The target was a molybdate transport system regulatory protein from Kaistiaceae.

Target sequence: MRSRRSPRATAKARRRDPGTMRFSNQTEGLRFRVVLKPGFALGPGKADLMAAVAQTGSLAAAGERLEMSAKRVWTLVREMNAAFREPLIETSKGGAGGGGTARLTPLGAEVLARYRTMERDAAAAIASGVADLRGFLAPD

Starting nanobody: QVQLVESGGGLVQAGGSLRLSCAASGFTFKIIYMAWYRQAPGKEREWVAAIMIEGGETKYADSVKGRFTISRDNAKNTVYLQMNSLKPEDTAVYYCYVLSGDDYWGQGTQVTVSA

Structure prediction before any mutation:
Amino acid sequence: MRSRRSPRATAKARRRDPGTMRFSNQTEGLRFRVVLKPGFALGPGKADLMAAVAQTGSLAAAGERLEMSAKRVWTLVREMNAAFREPLIETSKGGAGGGGTARLTPLGAEVLARYRTMERDAAAAIASGVADLRGFLAPD
Amino acid sequence: QVQLVESGGGLVQAGGSLRLSCAASGFTFKIIYMAWYRQAPGKEREWVAAIMIEGGETKYADSVKGRFTISRDNAKNTVYLQMNSLKPEDTAVYYCYVLSGDDYWGQGTQVTVSA
């Protein structure tokens, strides 16, 4: 006798809050990620973190803005700074608000600039294909 | 509305000078980095010079070092490219580039260097 399957509970549709960053795998649109070498990829998370550091001047504020844990922030910083010939993000000991200050290095700004350009070019190249696929989606 | 307005291009004889300007306006976020790119007919766009807004550090492509100087006016969101000792190979459309989290490109200004 086959076991009876119960219907699963209806999954709640989670709406994206207006303040949510482009960090989630559920963010609509292209999630542009490039594996630059085995063990290191540059994607939306690292790019958004570099941008947030440049805008806020601290890892703590950048993490808060991106809704990213302090542990995750430090993991991404360590990965980026280890992967390139020079650090992408510099930190210094505590200023106002604790946790120190942070800034993008000249190499960090260059890497972010090139990532944004590649992201833009890739999105443009696939735009008609994405539109076709969206036309095949089931209605809500 | 973000706008980048380039000016200062034109026709000049080899050995001459030009000064390009790029005025940036309408940005909601801090401008991090400004640069100049150029594209000659039939060639890929190439990076020429850049300036970090914080700290003012500059970098140049090898082909323009010693001849070109990038600078900015802190009171205005304006970047300049002083181009001295111009050569025919500097002939290109010159584009302003601004990074403010996202990237922004100007429409370009033509520089033509005649022999």
């Amino acid at each position: 006798m086959r076991s009876r399957r119960s219907p699963r509970a209806t999954a709640k549709a989670r709406r994206r809050d207006p303040g949510t960053m482009r960090f989630s795998n559920q963010t609509e649109g292209l999630r542009f990620r490039v594996v630059l070498k085995p063990g290191f990829a540059l994607g939306p998370g690292k790019a958004d973190l570099m941008a947030a550091v440049a805008q806020t001047g601290s890892l703590a504020a950048a993490g808060e803005r991106l809704e990213m844990s302090a542990k995750r922030v430090w993991t991404l910083v360590r990965e980026m700074n280890a992967a390139f010939r020079e650090p992408l993000i510099e930190t210094s000991k505590g200023g106002a608000g604790g946790g120190g200050t942070a800034r993008l290095t000249p190499l960090g700004a260059e890497v972010l600039a090139r990532y944004r350009t590649m992201e833009r070019d890739a999105a443009a190249a696939i735009a008609s294909g994405v539109a076709d696929l969206r036309g095949f989606l089931a209605p809500d | 509305q973000v706008q980048l307005v380039e000016s200062g291009g034109g026709l000049v004889q080899a050995g001459g000078s030009l000064r390009l300007s790029c005025a940036a306006s309408g940005f909601t976020f801090k401008i991090i980095y400004m640069a100049w790119y150029r594209q000659a007919p039939g060639k890929e766009r190439e990076w020429v010079a850049a300036i970090m807004i914080e700290g003012g550090e500059t970098k140049y492509a090898d082909s323009v070092k010693g001849r070109f100087t990038i600078s900015r006016d802190n009171a205005k969101n304006t970047v300049y490219l002083q181009m001295n000792s111009l050569k025919p190979e500097d002939t290109a459309v010159y584009y302003c580039y601004v990074l403010s989290g996202d990237d922004y490109w100007g429409q370009g200004t033509q520089v033509t260097v005649s022999a």

Every structure and change in binding described here was computed, not measured.

## Round 1: M52I+Y97I

Built from the starting nanobody, our first template, M52I+Y97I was predicted to be a far weaker binder. In CDR2, M52 had rested on the target's P106 and A109, while Y97 in CDR3 lay against target A113 and hydrogen-bonded to its backbone. The variant could not be placed reliably. Isoleucine lacks tyrosine's reach and hydroxyl, which may explain the loss.

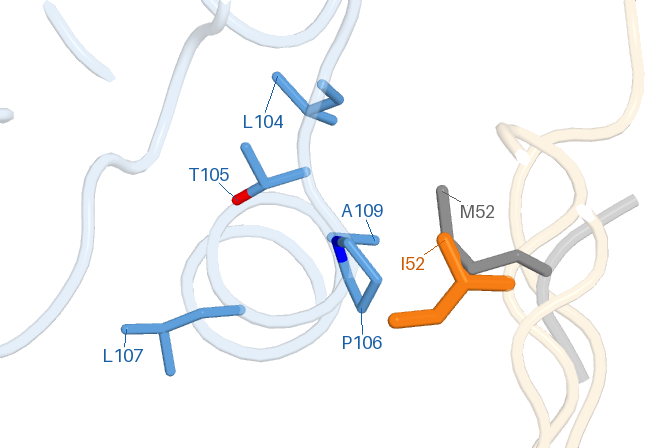
M52I overlaid on the template's pose, with the old side chain gray, the new one orange, and target residues including P106 and A109 blue. The close-ups each come from a single predicted structure, whose polar contacts are dashed; the text counts only contacts that most of the models share.

## Round 2: F29H+Y33R

F29H+Y33R greatly destabilized the modelled complex, leaving no convincing pose. In CDR1, F29 had leaned on target Q55 and R65. Y33 had covered the target's helical A109, E110 and A113, hydrogen-bonding to E110. Arginine could in principle pair with that glutamate, but probably suited the alanines less well than a flat ring.

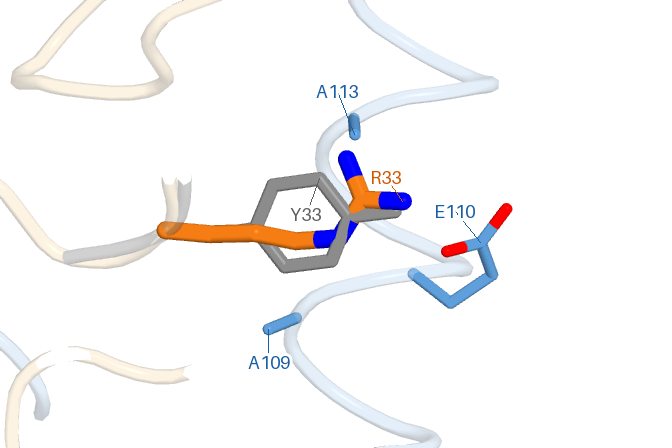
Y33R overlaid on the template's pose beside target A109, E110 and A113.

## Round 3: K30Q+L99V

With K30Q+L99V in place, predicted binding fell sharply. K30 had hydrogen-bonded to the backbone of target A54 and Q55, and L99 had nestled against target L112 and A113. No dependable pose emerged, but both replacements are shorter and may have fallen short of those partners.

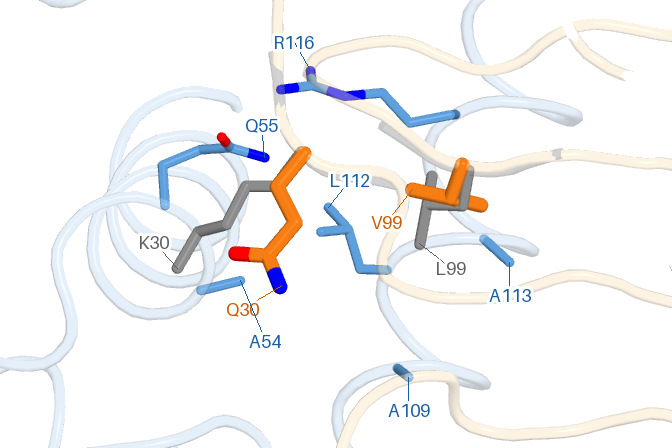
K30Q+L99V overlaid on the template's pose near target A54, Q55, L112 and A113.

## Round 4: I32Y+S100T

Computed binding went down steeply with I32Y+S100T, and the binder's position became uncertain. I32 had sat against target A54, whereas S100 only grazed target Q55. A bulky tyrosine may have crowded the alanine, though threonine's added branch could also have disturbed CDR3.

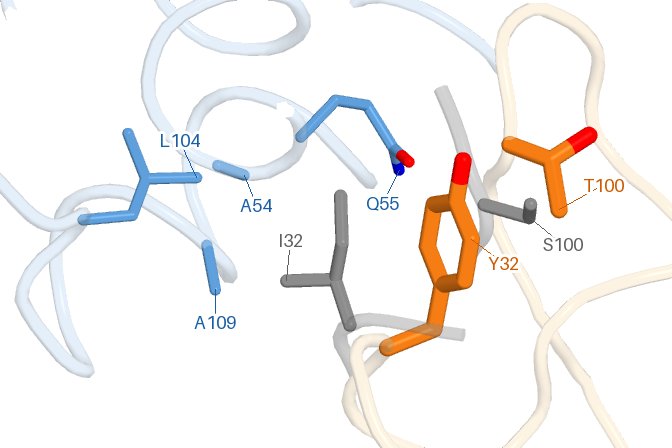
I32Y+S100T overlaid on the template's pose near target A54 and Q55.

## Round 5: D102K+D103N

The D102K+D103N variant was a much weaker binder in the prediction, with no settled pose. These CDR3 aspartates had formed salt bridges with target R116 and R120, respectively. Removing both negative charges and adding a positive one plausibly turned attraction into repulsion.

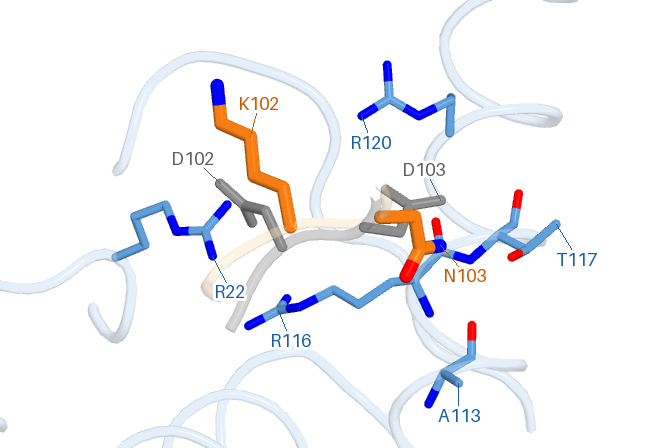
D102K+D103N overlaid on the template's pose near target R116 and R120.

## Round 6: F29L+D103L

F29L+D103L stabilized the predicted complex and became the template. L103 gave up the salt bridge to target R120 but kept its backbone hydrogen bond there, and lay along R116, T117 and R120. Arginine's hydrocarbon stem and threonine's methyl group can both accommodate leucine.

Position 29 moved from target Q55 and R65 to P18 and G19. Elsewhere, the binder's Y97 gained a hydrogen bond to target T117, while its M52 and L99 reached target T105 and R116, respectively. Neither substitution could be credited alone.

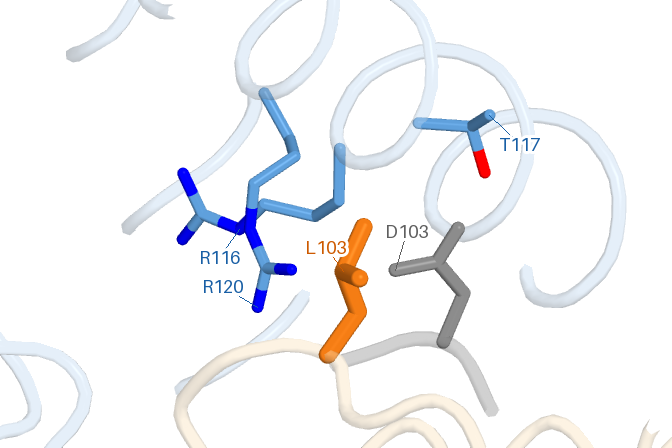
D103L beside target R116, T117 and R120.

## Round 7: L29F+D102G

With L29F+D102G, modelled binding dropped a long way, and no reliable pose remained. L29 had touched target P18 and G19, while D102 by now only brushed target R15. Those contacts hardly explain such a loss, especially as the starting design carried F29. Glycine may have made CDR3 too flexible.

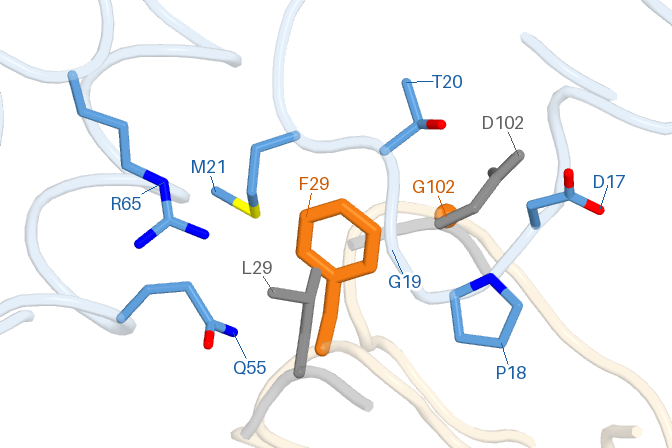
L29F+D102G overlaid on the template's pose near target P18, G19 and Q55.

## Round 8: Y33W+L103F

Y33W+L103F sent predicted binding far down. Y33 had covered target A109, E110 and A113, and L103 had lain along target R116, T117 and R120. The variant had no trustworthy pose, but its larger side chains may have fitted poorly against this helix.

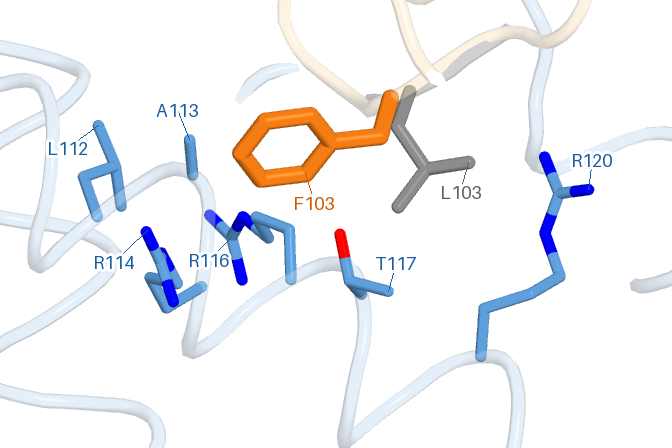
L103F overlaid on the template's pose near target R116, T117 and R120.

## Round 9: L29T+M52W

Made from the same template, L29T+M52W was predicted to be the weaker binder. W52 kept methionine's contacts with target P106 and A109, lost L104 and T105, and added E110 and a hydrogen bond to P106's backbone. T29 left target P18 and G19 for Q55.

The pose shifted, giving binder K59 a salt bridge to target E110 and binder S100 a backbone hydrogen bond to target Q55. The binder's Y33, however, lost its hydrogen bond to E110. The new polar contacts apparently did not repay the losses.

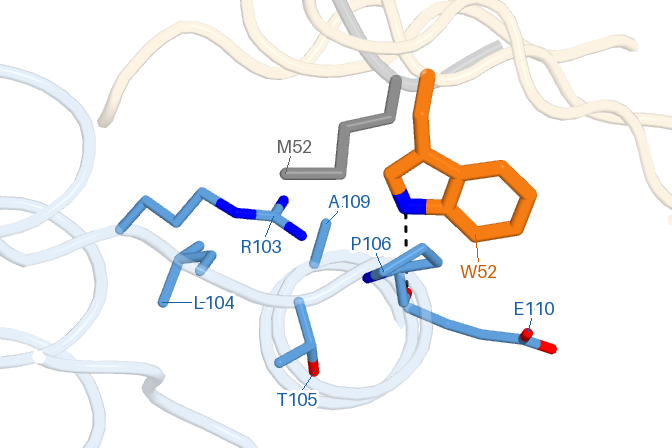
M52W beside target L104, T105, P106, A109 and E110.

## Round 10: L29Q+K30Q

L29Q+K30Q strongly destabilized the computed complex, leaving its arrangement unclear. L29 had rested on target P18 and G19, and K30 had held target Q55 through packing and hydrogen bonds. This second loss involving K30Q suggested that the lysine mattered, although it was not changed alone.

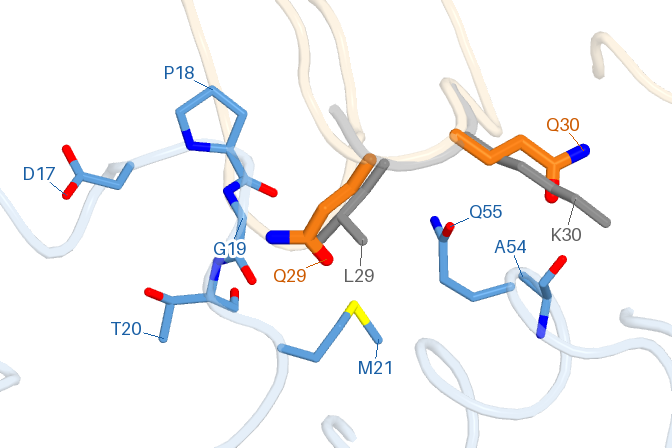
L29Q+K30Q overlaid on the template's pose near target P18, G19 and Q55.

## Round 11: M52I+E54S

With M52I+E54S in place, predicted binding rose, and both substitutions joined the template. I52 kept target P106 and A109 but released L104 and T105. E54 had only skimmed target R103, and S54 found no steady partner. The pose shifted, bringing binder W47 against target R114.

A compact hydrophobic residue at 52 may have let the binder settle better. The result also pointed to Y97I as the likelier problem in round 1, although the templates differed.

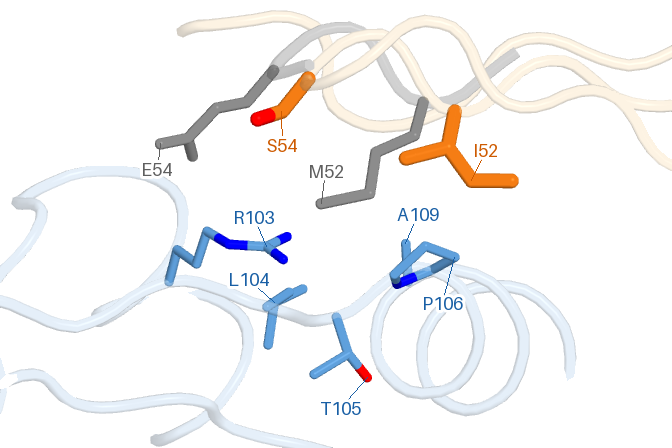
M52I+E54S beside target R103, P106 and A109.

## Round 12: E57Q+G101D

Computed binding went up with E57Q+G101D, making this the new template. Q57 rested on target P106, as E57 had. G101 had grazed target Q55, and D101 also lightly touched R22 and R116. Binder L103 regained its contact with target T117. Moving a negative charge toward the arginines may have helped, but such faint contacts leave the cause uncertain.

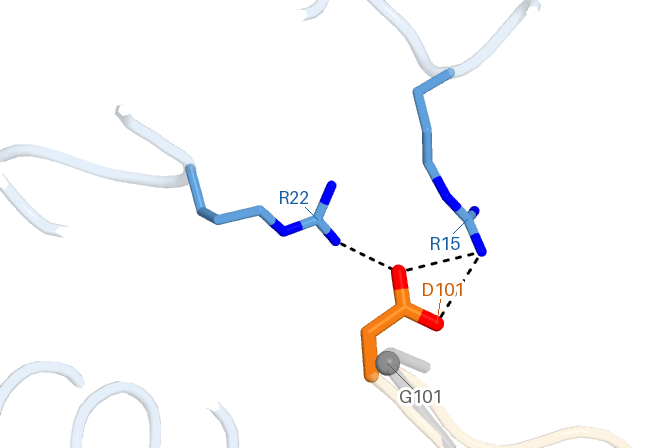
G101D near target R15 and R22, with the old binder overlaid on the new pose.

## Round 13: L29I+L103P

The L29I+L103P variant was expected to bind more weakly than the template. L29 had by now settled on target Q55, which I29 scarcely reached in the shifted pose. P103 still met target R116 and R120, but lost T117 and the backbone hydrogen bond to R120. Proline has no backbone NH and restricts the chain's shape, either of which could have cost that bond.

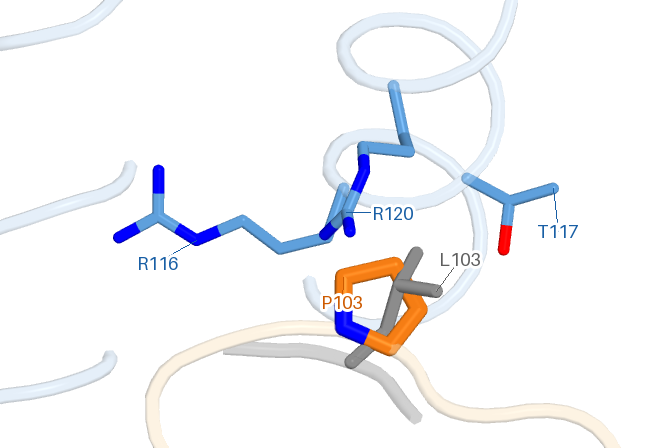
L103P beside target R116, T117 and R120.

## Round 14: I32K+Y97F

I32K+Y97F severely destabilized the modelled complex, and no clear pose was found. Lysine put a charge where I32 had made a nonpolar contact with target A54. Phenylalanine lacked the hydroxyl through which Y97 had bonded to target T117 and the A113 backbone. Either change could have been costly.

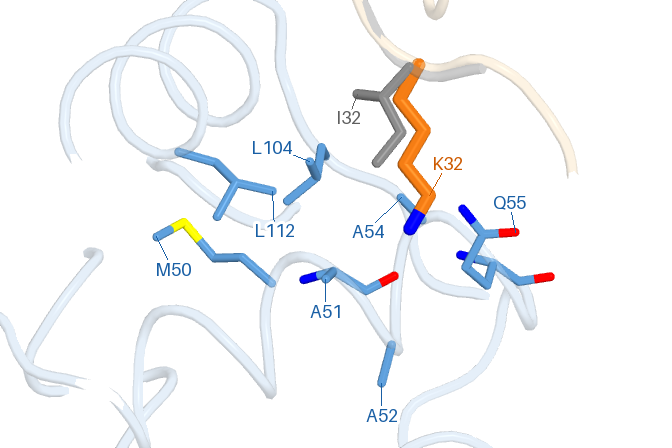
I32K overlaid on the template's pose near target A54, L104 and L112.

## Round 15: Y33F+L103K

With Y33F+L103K, predicted binding fell heavily, and the binder could not be placed with confidence. Y33 had still covered target A109, E110 and A113 but no longer made a hydrogen bond, so its hydroxyl looked like the smaller loss. Repulsion seemed likelier, since lysine brought a positive charge where L103 had lain against target R116 and R120.

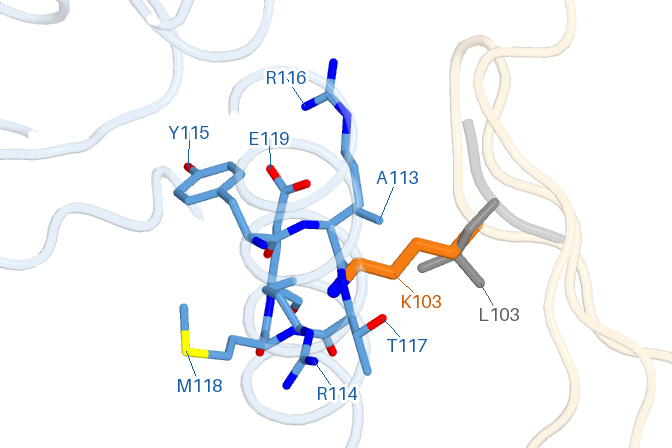
L103K overlaid on the template's pose near target R114, R116 and T117.

## Round 16: Y97H+D101S

Modelled binding went down sharply with Y97H+D101S. H97 merely brushed target T117, losing tyrosine's packing on A113 and its hydrogen bonds to both residues. S101 replaced aspartate's faint contacts with a backbone hydrogen bond to target R116. That apparently could not offset the shorter ring at 97, the lost charge, or both.

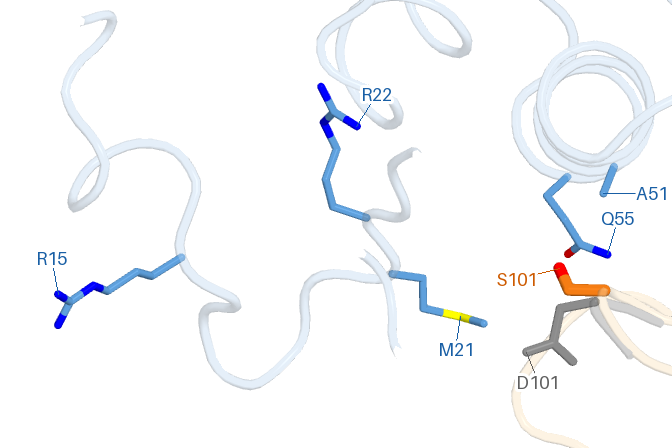
D101S near target R15, R22 and Q55.

## What this target wants

The best design came from round 12 and carried F29L+M52I+E54S+E57Q+G101D+D103L. It was predicted to bind far better than the start, with moderate confidence in its interface.

Final sequence: QVQLVESGGGLVQAGGSLRLSCAASGFTLKIIYMAWYRQAPGKEREWVAAIIISGGQTKYADSVKGRFTISRDNAKNTVYLQMNSLKPEDTAVYYCYVLSDDLYWGQGTQVTVSA

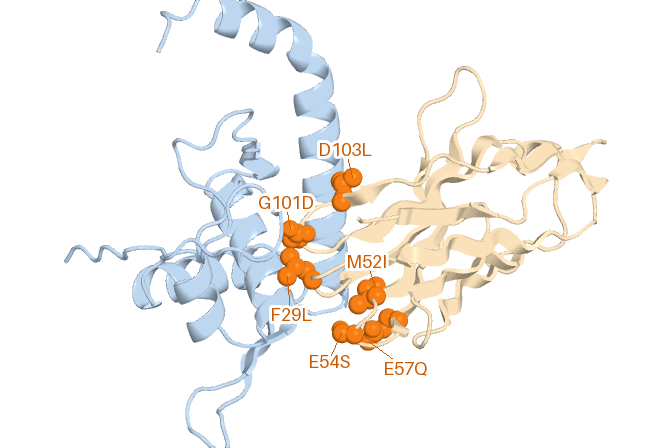
The final complex, with the target pale blue, the binder pale orange and side chains that differ from the start as orange spheres.

The predictions favor a binder that follows the target's helical surface from P106 to D121, though paired substitutions make each preference an inference. A compact hydrophobic residue at binder position 52 suits target P106 and A109, with Q57 alongside. Binder Y33 and L99 cover the patch around target A113, and tyrosine at 97 supplies both a ring and a hydrogen-bonding hydroxyl. Leucine at 103 lies along target R116, T117 and R120 while preserving a backbone hydrogen bond.

Around that core, the models favor binder L29, K30 and a nonpolar I32 against target A54 and Q55. They also favor complementary charges, with binder D101 near the target's arginines, D102 paired with target R120, and framework R45 paired with target D121.

They argue against positive charge at binder positions 32, 33, 102 and 103, bulkier rings at 32, 33, 52 and 103, glycine at 102, proline at 103, and replacing K30 or Y97.